# Recognition of a PqqD family protein by a minibinder

The only tyrosine in this PqqD family protein lies on an exposed β-strand, flanked by hydrophobic side chains and near an acidic helix and loop. A 73-residue minibinder was modelled against this surface.

Target sequence: MTVIQPTSRLRLGDQVSCQTVDDGAVVLMADSGQLYTCNETTGAFLARVDGRQTFSEIVASFVDEFEIDERTAREDLSELAGNLLDEGIIAPV

Starting binder: RKKYGPYPEPLPYGLNSVLYYLIKEGGEEYYDIAKKVQKKLGLPYEEEVVEYEDISPSQIEKIKKFVEKLAEQ

Predicted starting complex, target first:
Amino acid sequence: MTVIQPTSRLRLGDQVSCQTVDDGAVVLMADSGQLYTCNETTGAFLARVDGRQTFSEIVASFVDEFEIDERTAREDLSELAGNLLDEGIIAPV
Amino acid sequence: RKKYGPYPEPLPYGLNSVLYYLIKEGGEEYYDIAKKVQKKLGLPYEEEVVEYEDISPSQIEKIKKFVEKLAEQ
């Protein structure tokens, strides 16, 4: 699986709306009407995708908020970011 | 620090199917919400976008709150 580079900066894709709801999130692709429900972990990641933070900064921030070690967070968030990139939910800056 | 949960993938749903589902399960109150959402997005409400999906109770609650918030904006 292609791993995003630690220095890469990420943004929400064009026409993407993301709302934190309860302990997760809902994502809407406004151009297609495609909607995704996300758990708290995915929602927290998406909340950090702001076009300014690097991937490594997001990982460090995640380790600060959640009971998880850096290696596990990096591996999991790399896989998550790859999936979100494939769906067009997020994009490289 | 919050407890880290398992990593699941996002689950895809079609907005029109979701709005139809909410009207069917939640009643006529969701008809006005659906109209507002479709107007904001510029998408027409389709009369039938159907495959009835088994949407879990926790997922449907997230979707309800999302569409309600979207209608308020």

Initially, binder residues 11–13 paired with the strand carrying that tyrosine, target Y36. The binder's N-terminal loop reached toward target residues 62–80, and its third helix lay across target V21, L28 and L35. All structures and effects on binding were computed, not measured. Each variant was built from, and compared with, the best design so far.

## L15R/K69R

L15R/K69R was predicted to impair binding. In the binder's first helix, L15 had rested against target L28, G33 and L35 and hydrogen-bonded to the G33 backbone, whereas arginine only grazed target Q34. In the third helix, R69 kept lysine's bond to target T20. The lost hydrophobic cover was the likelier cause.

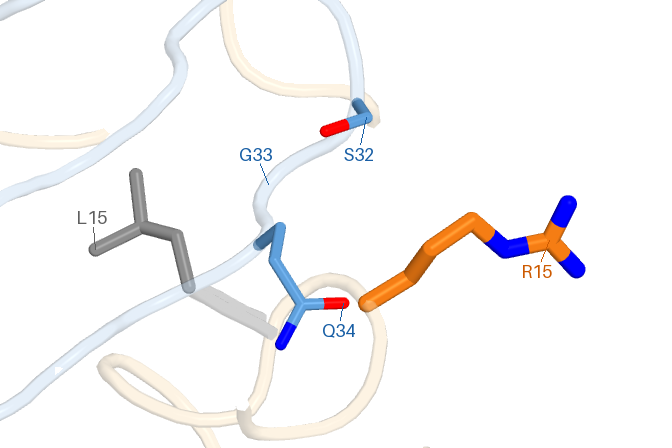
L15R near target S32, G33 and Q34, with the old side chain gray, the new one orange and target residues blue. Throughout, dashed lines are the polar contacts of just the one model drawn; the text counts only contacts that most of the models share.

## K2Q/E9R

These loop edits left predicted binding essentially unchanged. Glutamine lost K2's salt bridge to target E65 and its backbone bonds. The pose shifted and R9 paired with the backbone of target T37, perhaps compensating.

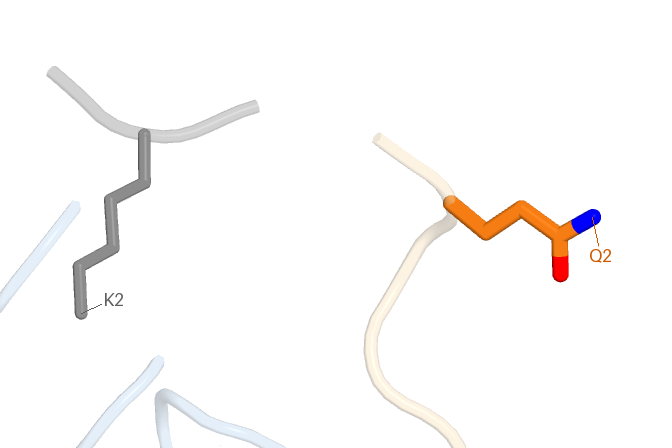
K2Q, with no target residue close enough to be drawn.

## K3R/K62Q

K3R/K62Q made no appreciable difference in silico. Binder R3 gained a salt bridge to target D76, and Q62 in the third helix still touched target V21. Binder Y4 lost contact with target F62, possibly offsetting the gain.

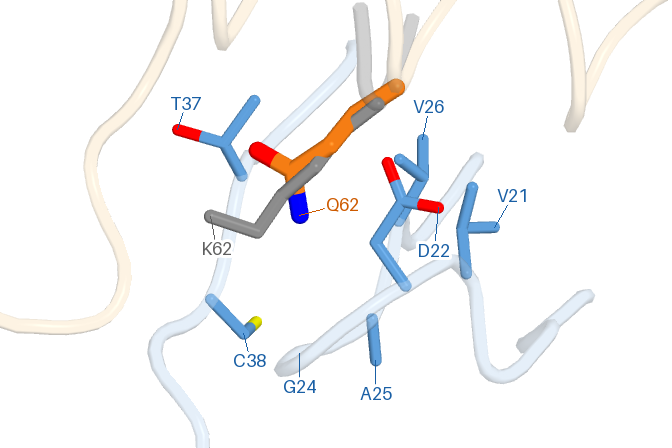
K62Q near target V21, D22, T37 and C38.

## Q59E

Q59E was predicted to improve binding and was carried forward. Glutamine in the third helix had only brushed target T37, while glutamate settled against it and formed a hydrogen bond. A carboxylate is a strong acceptor for a threonine hydroxyl, which probably explains the gain.

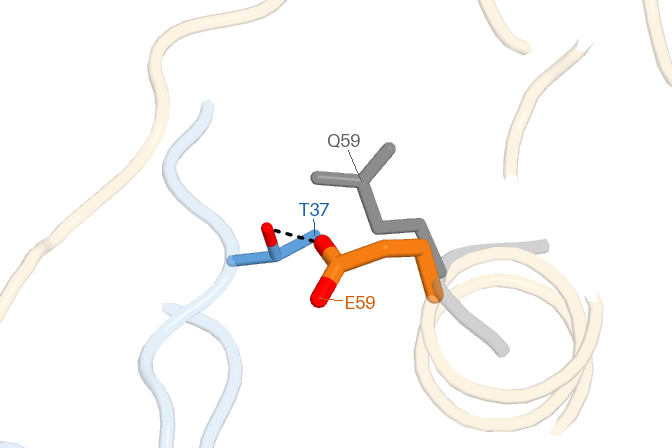
Q59E beside target T37.

## R1M/E9L/G14L/K62E

This variant underperformed severely in silico, and could not be placed reliably on the target. Binder R1 had hydrogen-bonded to the backbone of target V63, F66 and I68, which methionine's side chain cannot do. Binder K62 had bonded to the backbone of target C38, and glutamate there might also be repelled by target D22. No single edit could be blamed.

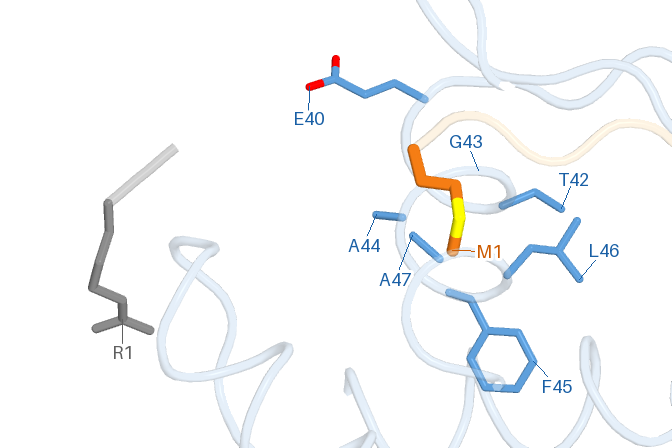
R1M laid onto the earlier pose, near target E40, T42 and F45.

## P6F

Predicted binding was impaired by P6F. The loop proline had lightly touched target N39 and T41. Phenylalanine reached target L80, but the pose shifted and binder R1 lost bonds to target V63 and F66. The new hydrophobic contact apparently came at the expense of the N-terminal anchor.

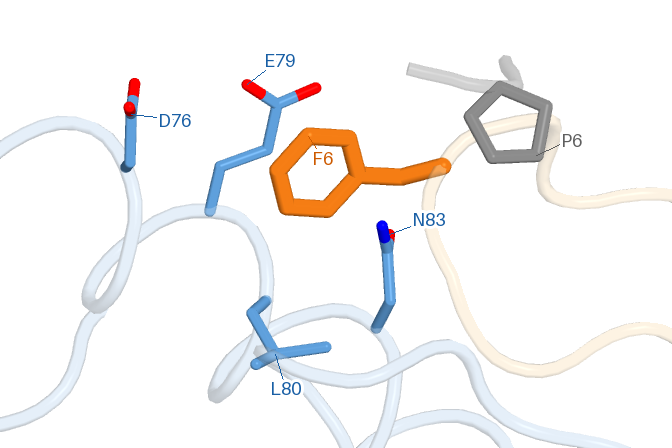
P6F near target D76, E79, L80 and N83.

## K69F

K69F underperformed by a wide margin in silico. Both side chains lay against target Q19, yet the pose shifted and the distant binder R1 lost its hold. The local contacts did not explain this.

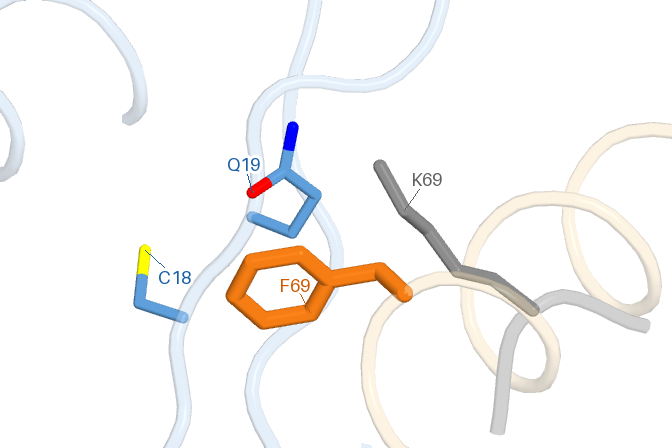
K69F beside target C18 and Q19.

## P10S/Y13L/L43I/K69A

Together these edits were predicted to impair binding. Binder S10 traded proline's contact with target Y36 for hydrogen bonds to target T37. On the binder's strand, L13 stayed paired with target L35 but lost tyrosine's packing against L35 and T37. Binder I43 and A69 made little or no contact. Reduced packing along the strand was a plausible cause.

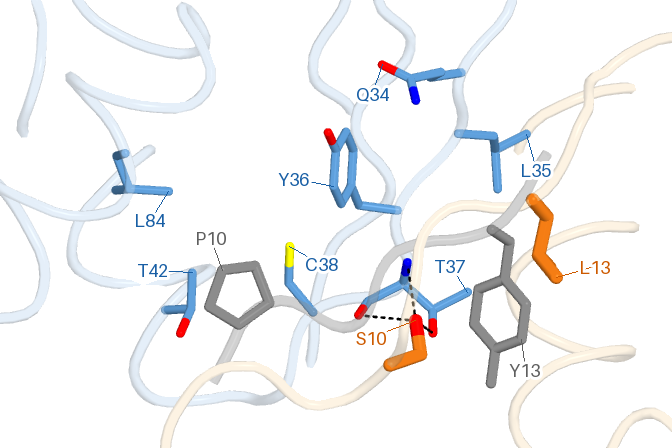
Y13L and P10S near target L35, Y36 and T37.

## L11A

With L11A, predicted binding held steady. The strand residue's backbone pairing with target T37 lapsed, while binder P12 and I63 gained contacts with target Q34 and L35, respectively. The leucine side chain seemed dispensable.

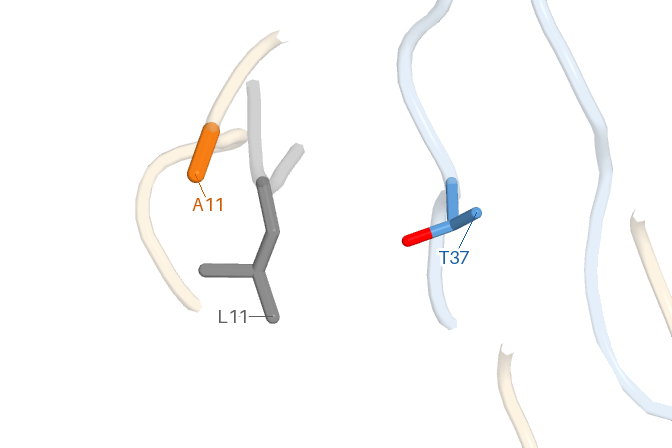
L11A beside target T37.

## P8S/Y45V

P8S/Y45V outperformed the best design so far in silico, and both edits were kept. Binder P8 had only skimmed target N39 and T42, whereas serine hydrogen-bonded to both. Unlike proline, it offers a hydroxyl and a backbone NH to this polar patch. Binder loop position 45 made no stable contact before or after, so serine was the likelier contributor, though it was not tested alone.

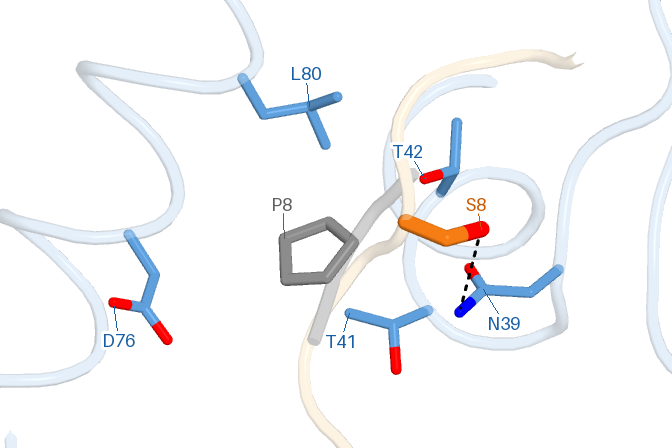
P8S near target N39, T41 and T42.

## L11A/L43K/K69F/L70Y

This combination was predicted to improve binding and became the best design so far. In the third helix, L70 had hardly reached target L28, but the larger tyrosine lay against both L28 and S17. Binder A11 kept its pairing with target T37, F69 stayed on target Q19, and K43 made no lasting contact. Tyrosine may have supplied the gain, but it was not isolated. K69F, so costly alone, was tolerated in this setting.

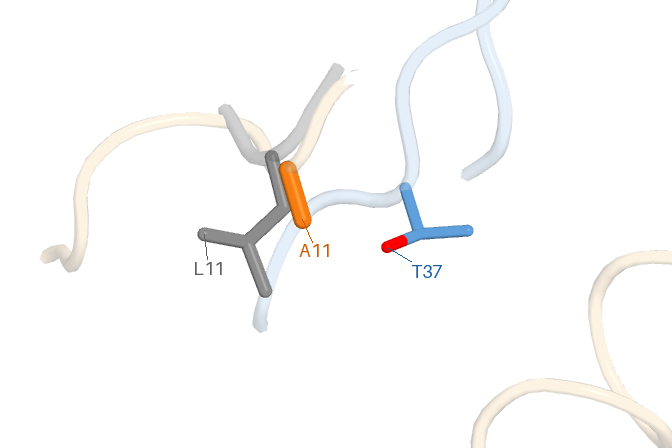
L11A next to target T37.

## K2R/Y4K/Y13E/K62Q

Binding was predicted to be greatly impaired by these edits. Binder Y4 had nestled among target T41, F62, F66 and I68 and hydrogen-bonded to target D76. Neither K4 nor R2 held any contact, E13 lost the strand pairing, and the pose shifted. Since K62Q had been tolerated earlier, replacing the tyrosines with charged residues was the stronger suspect.

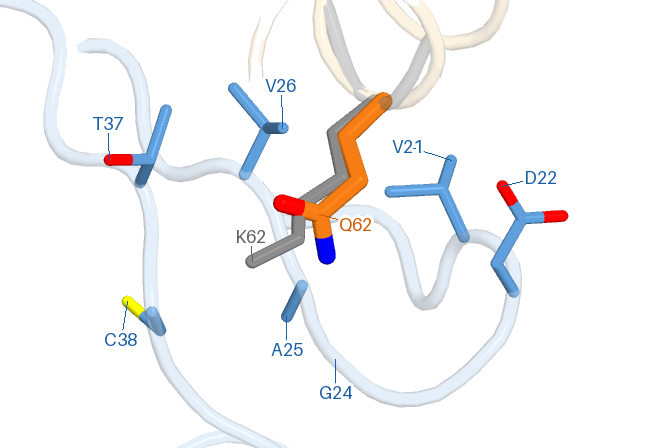
K62Q near target V21, V26 and C38.

## R1Q/A11L/S58E/Y70L

This variant performed on a par with the best design so far in silico. Binder Q1, also a hydrogen-bond donor, kept the bonds to target V63 and F66, though not I68. Binder L11 stayed paired and E58 made no stable contact. Restoring L70 gave up the contact with target S17 and most of that with L28, which cautions against crediting Y70 alone for the earlier gain.

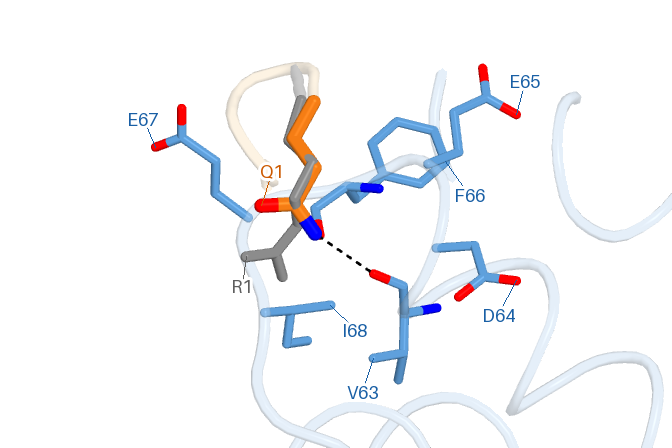
R1Q beside target V63, E65, F66 and I68.

## P6F/N16G

P6F/N16G underperformed in silico. Binder F6 lay among target Y36, C38, T42, L80 and L84, but gave up proline's backbone bond to target N39. The pose shifted and binder R1 again lost anchoring bonds. Position 16 made no stable contact, although glycine may have loosened the binder's first helix.

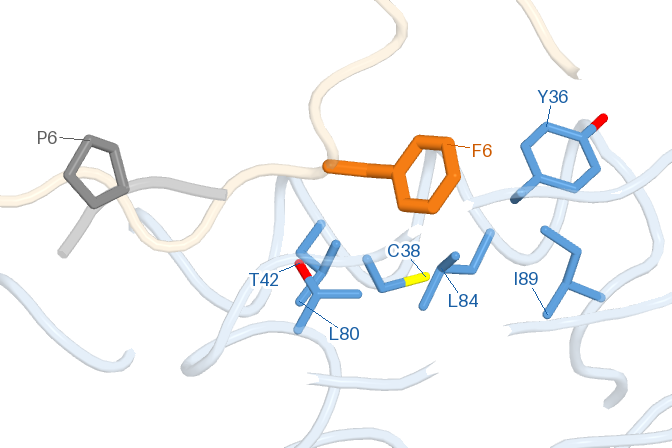
P6F among target Y36, C38, L80 and L84.

## Y4T/S8N

A large impairment of binding was predicted for Y4T/S8N. Binder T4 touched only target D76, leaving the hydrophobic patch, and N8 lost serine's bonds to target N39 and T42. Binder R1 also lost its grip, suggesting that the loop's contacts depended on one another.

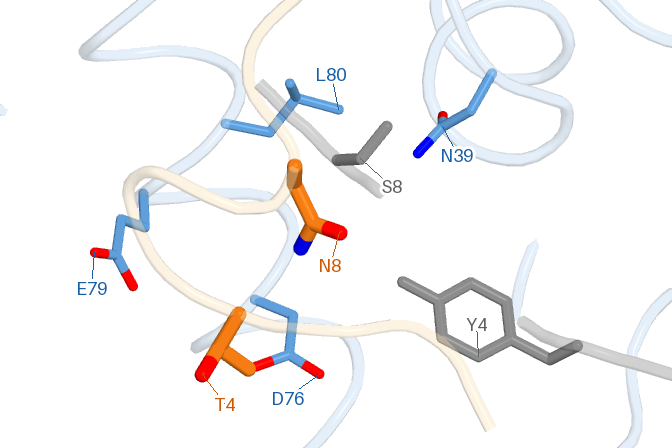
Y4T and S8N near target N39, D76, E79 and L80.

## Y4V/Y7R/P10I/F69L

These edits had little net effect on predicted binding. Binder V4 retained hydrophobic contact with target F66 and I68. Binder R7 exchanged tyrosine's packing and hydrogen bonds for salt bridges to target D76 and E79, while I10 still covered target Y36 and L69 still met Q19. The salt bridges may have made up for the smaller side chain at position 4.

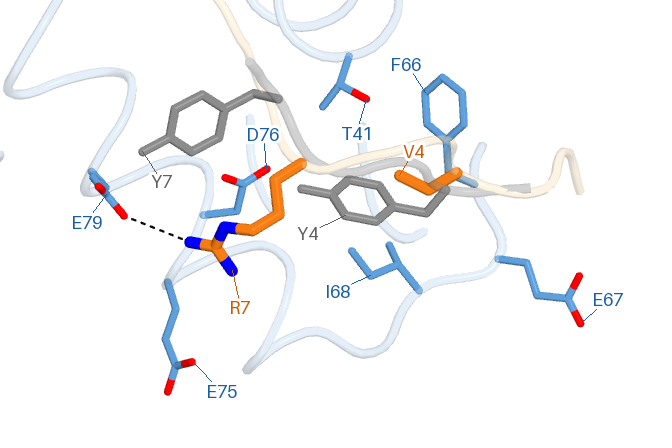
Y7R and Y4V near target F66, I68, D76 and E79.

## P6F

Applied alone to the updated design, P6F was again predicted to impair binding. Phenylalanine only grazed target T42 and L80, and both the backbone bond to target N39 and anchoring bonds from binder R1 were lost. Proline probably held the loop in a shape that let its neighbours engage.

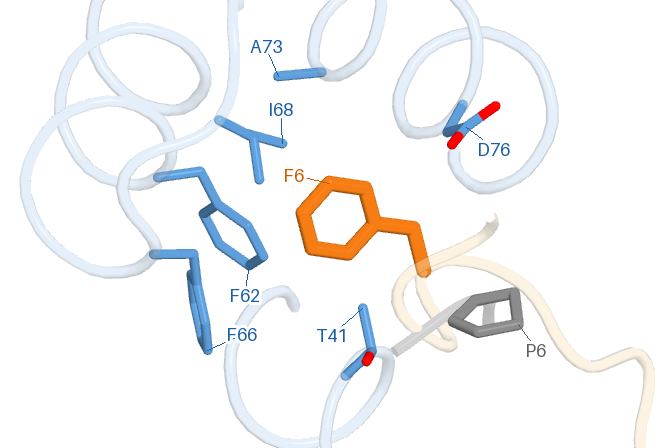
P6F near target T41, F62, F66 and D76.

## S8I/V49P

S8I/V49P underperformed heavily in silico. Binder I8 abandoned serine's hydrogen bonds and moved against target Y36, C38 and L84, while the pose shifted and binder R1 lost its hold. Hydrophobic bulk may have pulled the loop out of register, although P49, in a loop without stable target contact, could also have disturbed the fold.

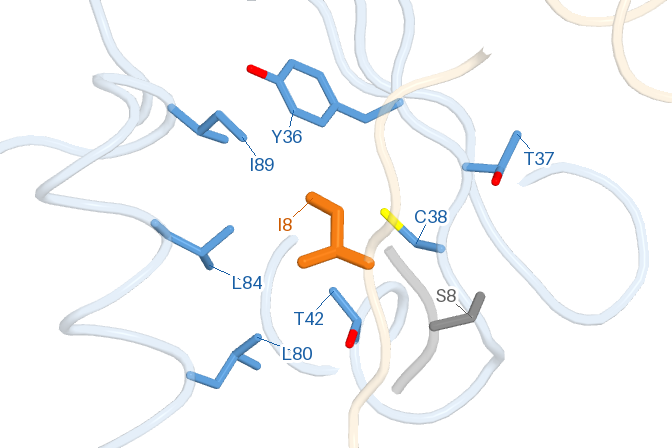
S8I among target Y36, C38, L80 and L84.

## What the target wants from a binder

The best design overall carried P8S/L11A/L43K/Y45V/Q59E/K69F/L70Y. It far outperformed the starting binder in silico, with a confidently predicted interface.

Final binder: RKKYGPYSEPAPYGLNSVLYYLIKEGGEEYYDIAKKVQKKLGKPVEEEVVEYEDISPSEIEKIKKFVEFYAEQ

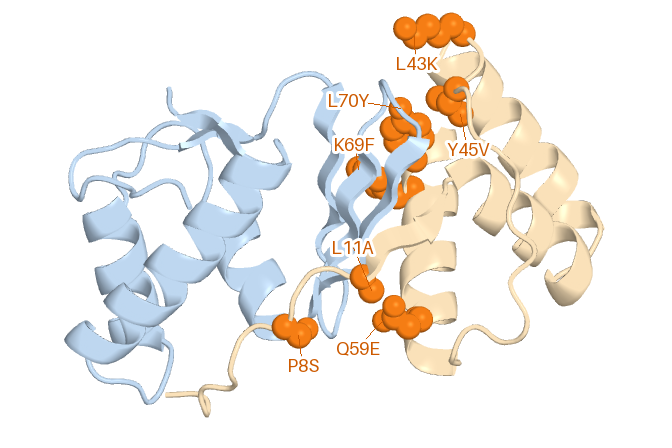
The final complex, with the target pale blue, the binder pale orange and side chains that differ from the start as orange spheres.

The predictions favor an N-terminal loop anchored along its length. Binder position 1 suits a hydrogen-bond donor, arginine or glutamine, for the backbone around target F66. Position 4 suits a hydrophobic side chain against target F66 and I68, with tyrosine also reaching D76. Proline at 6 and a small polar serine at 8 fit beside target N39, and position 7 can meet target E79 with tyrosine or arginine.

In the middle of the site, the predictions favor strand pairing with target L35 and T37, supported by binder Y13, hydrophobic L15 and a glutamate at 59 for target T37. Position 11 accepts alanine or leucine. On the third helix, binder F66 covered target V26, L28 and L35 and was never varied, while the benefit of aromatics at 69 and 70 remained uncertain.

The predictions disfavor phenylalanine at 6 and, in the combinations tried, larger side chains at 8, lysine or threonine at 4, and charge at 13 or 15. Above all, they disfavor new hydrophobic contacts that cost the N-terminal loop its hydrogen bonds.